Biochemist: A loop tryptophan stands out at this site on the target, Leucine Rich repeats (2 copies) from Gemmata sp. SH-PL17.

The target reads: MCGIYAWWTEPLFASPFLSRLESIDLEGLELNAHDVELLAAHPDLSRLRELVLADNDIRTEGAIALANMPQLRGLESLDVRGNRITDRGARALAQSEYLGQLKELYITKNSIRDRNWAVLESRFGDALH

The starting binder, a nanobody, reads: EVQLVESGGGQVETGGSLRLSCQASGSTFSDMIFAWFRQRPGKEREFVATIDESGGSTTYGSSVKGRFTISRDNAKSTVYLQMNSLKPEDTAVYYCYALSVKGSSWGQGTQVTVSS

Modelled complex:
Amino acid sequence: MCGIYAWWTEPLFASPFLSRLESIDLEGLELNAHDVELLAAHPDLSRLRELVLADNDIRTEGAIALANMPQLRGLESLDVRGNRITDRGARALAQSEYLGQLKELYITKNSIRDRNWAVLESRFGDALH
Amino acid sequence: EVQLVESGGGQVETGGSLRLSCQASGSTFSDMIFAWFRQRPGKEREFVATIDESGGSTTYGSSVKGRFTISRDNAKSTVYLQMNSLKPEDTAVYYCYALSVKGSSWGQGTQVTVSS
Repeated sequence: MCGIYAWWTEPLFASPFLSRLESIDLEGLELNAHDVELLAAHPDLSRLRELVLADNDIRTEGAIALANMPQLRGLESLDVRGNRITDRGARALAQSEYLGQLKELYITKNSIRDRNWAVLESRFGDALH
Repeated sequence: EVQLVESGGGQVETGGSLRLSCQASGSTFSDMIFAWFRQRPGKEREFVATIDESGGSTTYGSSVKGRFTISRDNAKSTVYLQMNSLKPEDTAVYYCYALSVKGSSWGQGTQVTVSS
């Protein structure tokens, strides 16, 4: 669902400067799934090790977009607490072929039922928070 | 590490103007992307304006578009927010935000109060 409308984050997430960042903290900025899609369109986030998206509104579609980002192969810490992510989003993150380097995944304060929390635990083990 | 210091806040009457400044240090200024956010009483922090590293691309929140202008001065390592036609609903703590090679940084905020 690429946005038909201009989003306020577009110049921020389109900047080639993002390819130089190891850490991006976007906590509490009212970001939605479209903002994650803009970030996912960036050609190079290979240096990124930490991404904080806590307390936004990325929802299940945002979690799916994160799960499908090859740019996150080197990511070591992902914080998506408080984003209204549901079971489908949790499964997408757990099944992602790109999130294999995570040492920390923060995903509390979402809408994930016990069965799918167990799926996250199976994939991420001690990295899950 | 990057440090951001906001200044220029204060009290002003409806219809007045203020200019906020955000001085950055601790990394190369021309490699930084900046934004302004604000937190109105009892509300969550909200986007106000952003400016890319060249100054060529700017974006504004819908409630401030046409009244506020973000700019940068690389020689002074400073980002500005010119706020015109101020309204009581613009009353907030205004925060400078930067992305740099050292990560993201927030300033401590400067209070703007618009009286009727």

Structural biologist: Every structure and binding effect here is computed, not measured. Numbering runs sequentially along each chain, without an antibody scheme.

Biochemist: Is the binder improved by leucine 99 to alanine with glycine 103 to phenylalanine?

Structural biologist: It appears not; predicted binding worsens greatly. In CDR3, Leu99 rests against target Leu12 and Leu21, while Gly103 grazes target Ser23. The mutant cannot be placed reliably, perhaps through lost hydrophobic contact or crowding at 103.

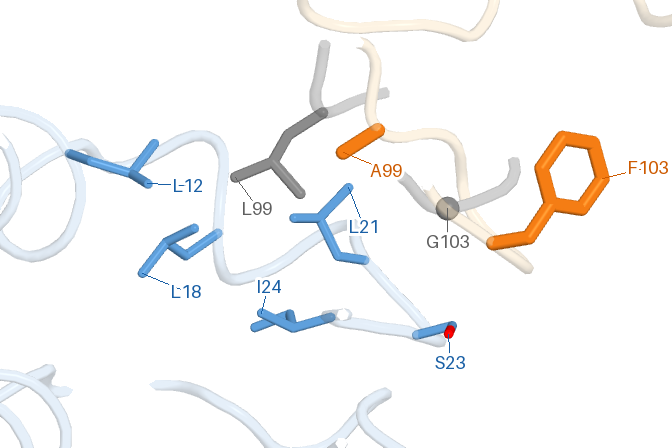
Leucine 99 to alanine and glycine 103 to phenylalanine, old side chains gray and new orange, with target Leu12, Leu21 and Ser23 in blue. Here and below, any dashes link polar atoms that lie close in one sampled model; the discussion ignores those that don't recur across predictions.

Biochemist: With isoleucine 33 to phenylalanine, serine 57 to threonine and serine 100 to glutamine, would binding suffer?

Structural biologist: No, it is predicted to improve, so this becomes the parent sequence. Phe33 in CDR1 meets target Leu12 and Phe17 as isoleucine does, possibly covering them better. Binder Thr57 and Gln100 make little contact, and Val101 gains a backbone hydrogen bond with target Glu22. No single change can take the credit.

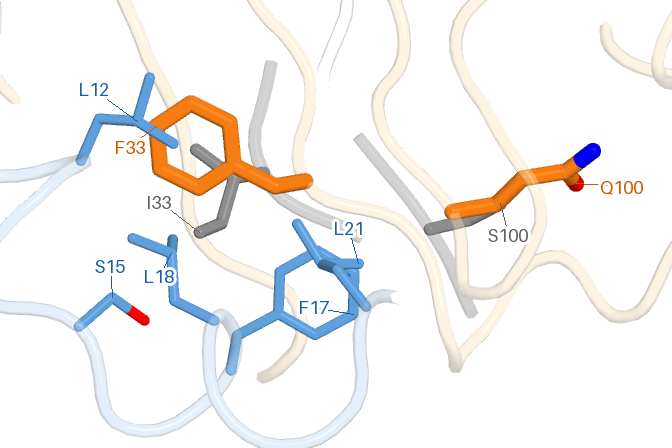
Isoleucine 33 to phenylalanine and serine 100 to glutamine, with target Leu12, Phe17 and Leu21.

Biochemist: Do aspartate 31 to arginine, glutamate 53 to lysine and valine 101 to leucine make a weaker binder?

Structural biologist: Yes, far weaker in the prediction, with no dependable complex. Binder Asp31 forms a salt bridge with target Arg20, which arginine might repel. Binder Glu53 and Val101 touch target Phe17 and Glu22 respectively, so those changes may matter too.

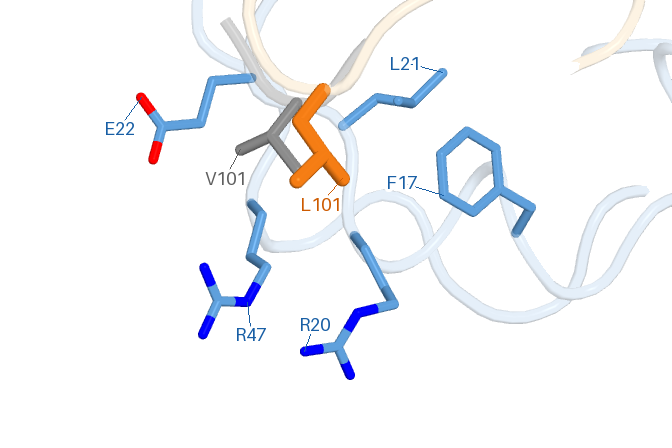
Valine 101 to leucine, with target Phe17, Arg20 and Glu22.

Biochemist: Say whether phenylalanine 33 to isoleucine with leucine 99 to tyrosine raises binding.

Structural biologist: It doesn't; computed binding drops sharply. Both parent residues touch target Leu12, so one hydrophobic patch is altered from two sides. Burying tyrosine's hydroxyl could be costly, though the mutant's placement is too uncertain to tell.

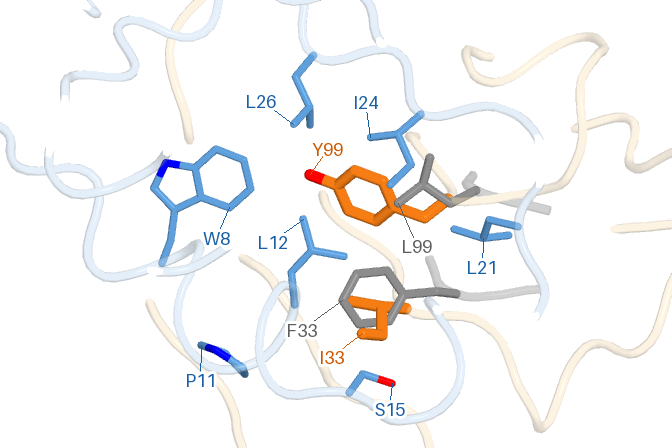
Leucine 99 to tyrosine and phenylalanine 33 to isoleucine, with target Trp8, Leu12 and Leu21.

Biochemist: Would you expect glutamate 53 to leucine with valine 101 to proline to help?

Structural biologist: Yes, they should help, and both enter the parent sequence. Leu53 in CDR2 offers target Phe17 a nonpolar partner in place of a charged one. Pro101 keeps the backbone hydrogen bond with target Glu22 and may stiffen CDR3. Either could explain the gain.

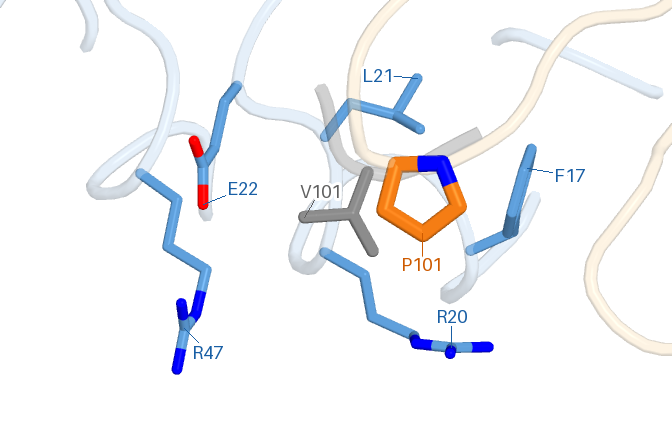
Valine 101 to proline, with target Phe17, Arg20 and Glu22.

Biochemist: Is phenylalanine 33 to leucine with leucine 99 to aspartate a downgrade from the parent sequence?

Structural biologist: Yes, a large predicted downgrade, leaving no credible arrangement. Binder Phe33 and Leu99 share target Leu12 and Phe17, and a carboxylate probably fares badly on such a greasy surface.

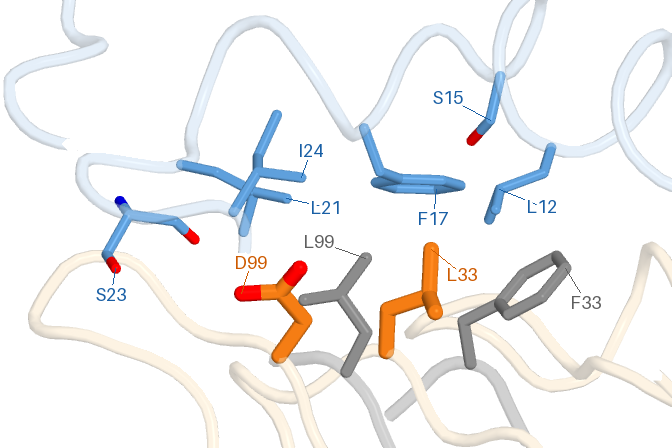
Leucine 99 to aspartate and phenylalanine 33 to leucine, with target Leu12, Phe17 and Leu21.

Biochemist: Is the binder improved by threonine 59 to aspartate, leucine 99 to tyrosine and lysine 102 to asparagine?

Structural biologist: It appears not; modelled binding is much worse, and the complex is uncertain. The changes put at risk Thr59's contact with target Pro11, Leu99's hydrophobic seat and Lys102's salt bridge with target Glu22. Their effects cannot be separated.

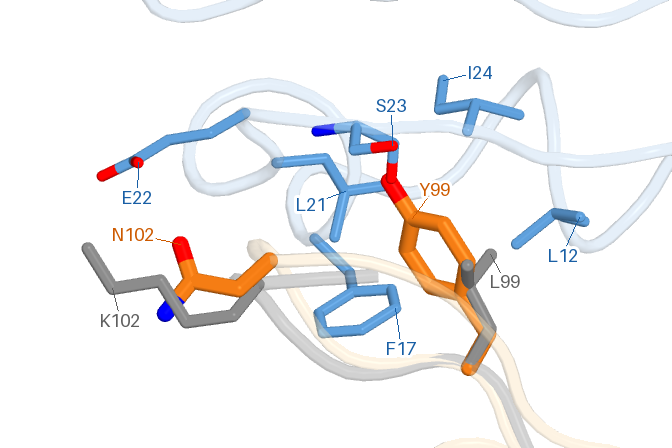
Leucine 99 to tyrosine and lysine 102 to asparagine, overlaid on the parent's pose, with target Leu12, Leu21 and Glu22.

Biochemist: If we changed tyrosine 97 to arginine, would binding suffer?

Structural biologist: Yes, it is expected to suffer. Arg97 in CDR3 keeps tyrosine's hydrogen bond to the backbone of target Asp25 and adds a salt bridge to its side chain. But binder Lys102 loses its bridge to target Glu22, so the new pair may be a poor trade.

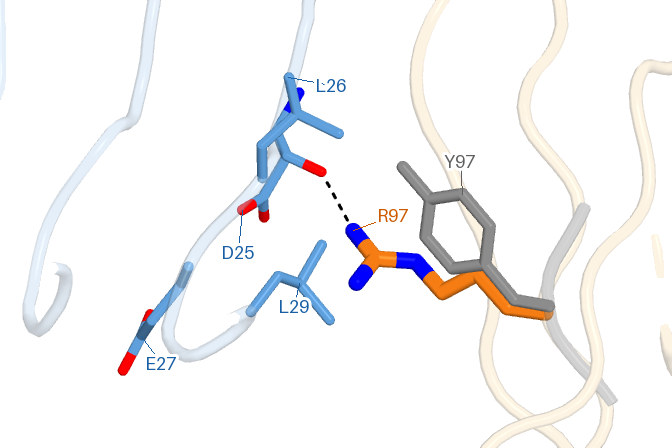
Tyrosine 97 to arginine, with target Asp25, Glu27 and Leu29.

Biochemist: Does leucine 99 to isoleucine make a weaker binder?

Structural biologist: No, a stronger one by prediction, and it joins the parent sequence. Ile99 keeps target Leu12 and Leu21 but leaves Phe17, while binder Tyr97 now reaches target Leu29. The different branching may let the loop settle better.

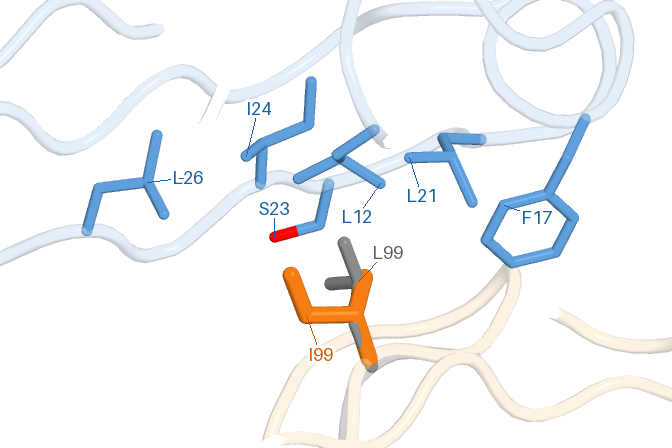
Leucine 99 to isoleucine, with target Leu12, Phe17 and Leu21.

Biochemist: Say whether aspartate 31 to tyrosine raises binding.

Structural biologist: It doesn't; predicted binding falls steeply. Tyr31 only brushes target Phe17 and Arg20, the salt bridge is gone, and contacts at target Pro11 and Leu29 slip. This lone change suggests that the charge pair matters.

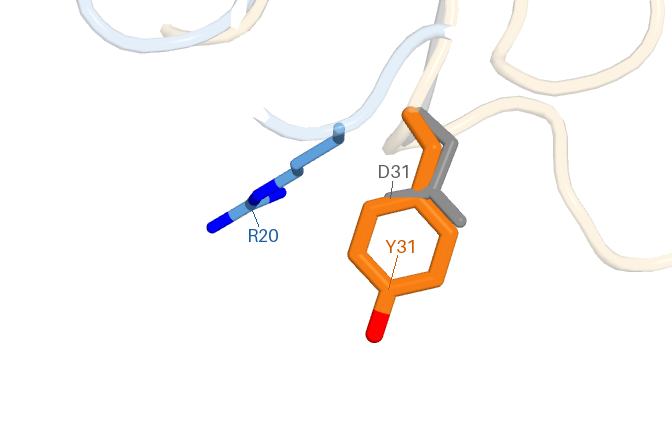
Aspartate 31 to tyrosine, with target Arg20.

Biochemist: Would you expect threonine 50 to tyrosine with tyrosine 97 to isoleucine to help engagement?

Structural biologist: No, they are predicted to hinder it badly, and no convincing complex emerges. Thr50 in CDR2 lies against target Trp8, where a ring may not fit. Isoleucine also cannot supply tyrosine's hydrogen bond to target Asp25.

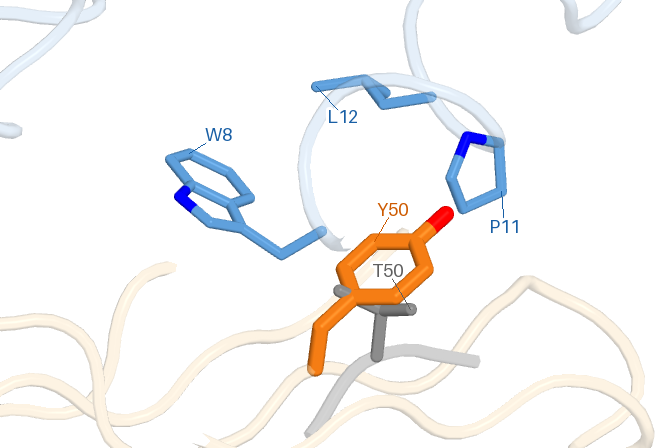
Threonine 50 to tyrosine, with target Trp8, Pro11 and Leu12.

Biochemist: Should tyrosine 97 to serine with serine 104 to threonine count as a downgrade?

Structural biologist: Yes, a computed downgrade. Binder Thr104 preserves serine's hydrogen bond to the target Asp25 backbone, but Ser97 loses hold of target Asp25 and Leu29. Serine may simply be too short.

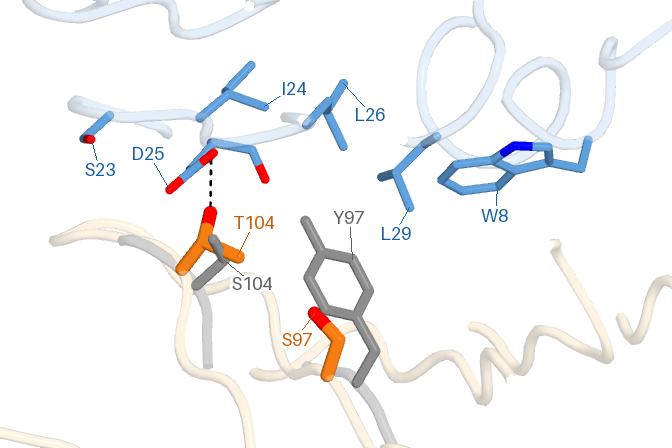
Serine 104 to threonine and tyrosine 97 to serine, with target Asp25 and Leu29.

Biochemist: Is the binder improved by aspartate 31 to asparagine with phenylalanine 33 to isoleucine?

Structural biologist: It appears not; predicted binding worsens. Asn31 offers target Arg20 a hydrogen bond instead of a salt bridge, and Ile33 keeps target Leu12 and Phe17 but loses Pro11. Both losses may contribute.

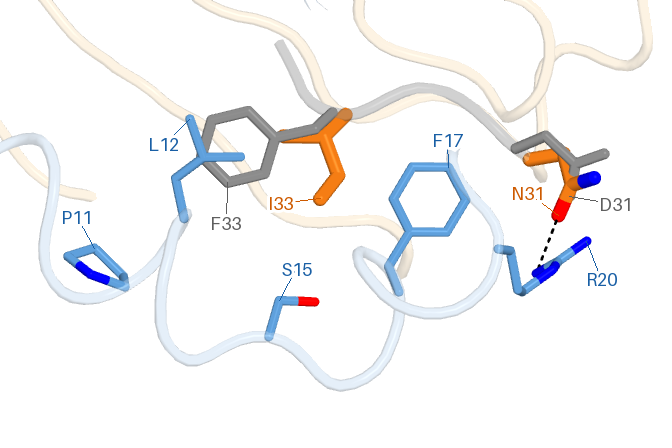
Phenylalanine 33 to isoleucine and aspartate 31 to asparagine, with target Pro11, Phe17 and Arg20.

Biochemist: With phenylalanine 33 to isoleucine and leucine 53 to glutamate, would binding suffer?

Structural biologist: Yes, heavily, as modelled. Ile33 retains target Phe17 but loses Pro11 and Leu12, and Glu53 hardly reaches Phe17. Together these reversions seem to uncover the hydrophobic patch.

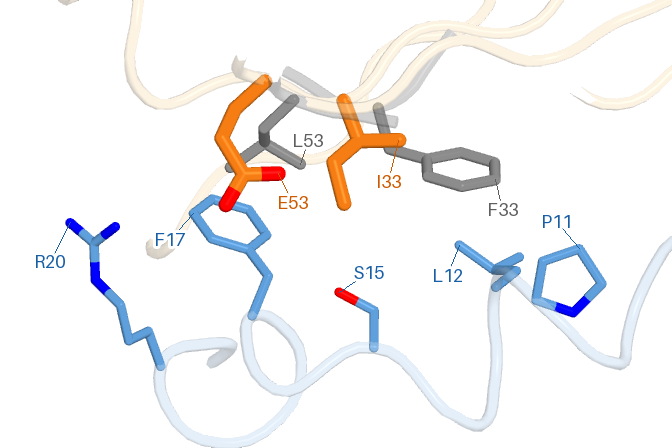
Phenylalanine 33 to isoleucine and leucine 53 to glutamate, with target Pro11, Leu12 and Phe17.

Biochemist: Do tyrosine 97 to isoleucine and isoleucine 99 to phenylalanine make a weaker binder?

Structural biologist: No, a far stronger one in the prediction, and both are kept. Phe99 gives up target Leu21 but spans Trp8, Leu12, Ile24, Leu26 and Leu29. Ile97 loses the hydrogen bond to target Asp25 yet still touches Leu29. Binder Arg45, Phe47 and Gly103 gain hydrogen bonds with target Glu27, Glu30 and Ser23, respectively. The ring plausibly fills a hydrophobic hollow, although the two changes may act together.

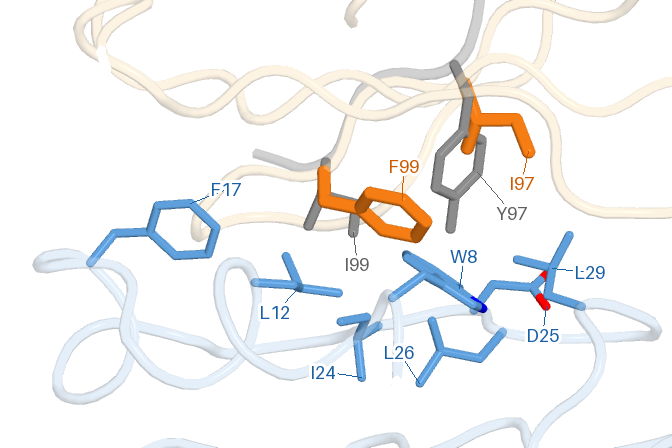
Isoleucine 99 to phenylalanine and tyrosine 97 to isoleucine, with target Trp8, Leu12, Ile24, Leu26 and Leu29.

Biochemist: Which design is best overall?

Structural biologist: That one, predicted to bind far better than the start. It carries the new residues Phe33, Leu53, Thr57, Ile97, Phe99, Gln100 and Pro101.

Its sequence is: EVQLVESGGGQVETGGSLRLSCQASGSTFSDMFFAWFRQRPGKEREFVATIDLSGGTTTYGSSVKGRFTISRDNAKSTVYLQMNSLKPEDTAVYYCIAFQPKGSSWGQGTQVTVSS

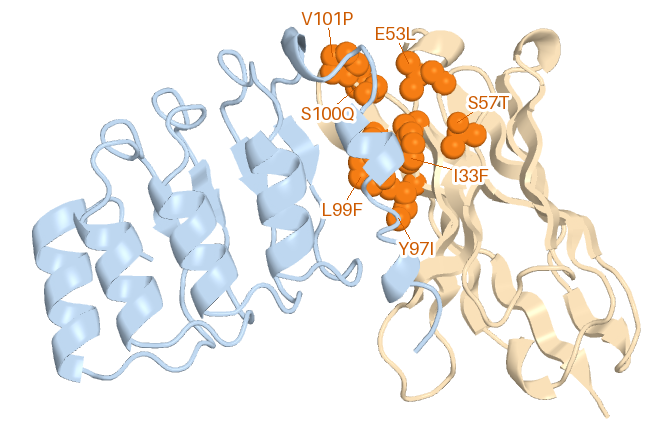
The final complex, target pale blue and binder pale orange, with side chains that differ from the start as orange spheres.

Biochemist: What does this target want from a binder?

Structural biologist: The predictions favor a hydrophobic centre. Binder Phe99, paired with Ile97, covers the patch around target Trp8 and Leu29, supported by framework Phe37, Phe47 and Trp106. Binder Phe33 and Leu53 cover target Phe17. Around that centre, they favor binder Asp31 opposite target Arg20, binder Lys102 opposite target Glu22, and hydrogen bonds from Pro101, Gly103 and Ser104 to the target backbone.

They disfavor losing the acid at binder position 31 or putting arginine at 97. Judging only from combined changes, they also disfavor alanine, aspartate or tyrosine at 99, smaller side chains at 33, serine at 97 and tyrosine at 50.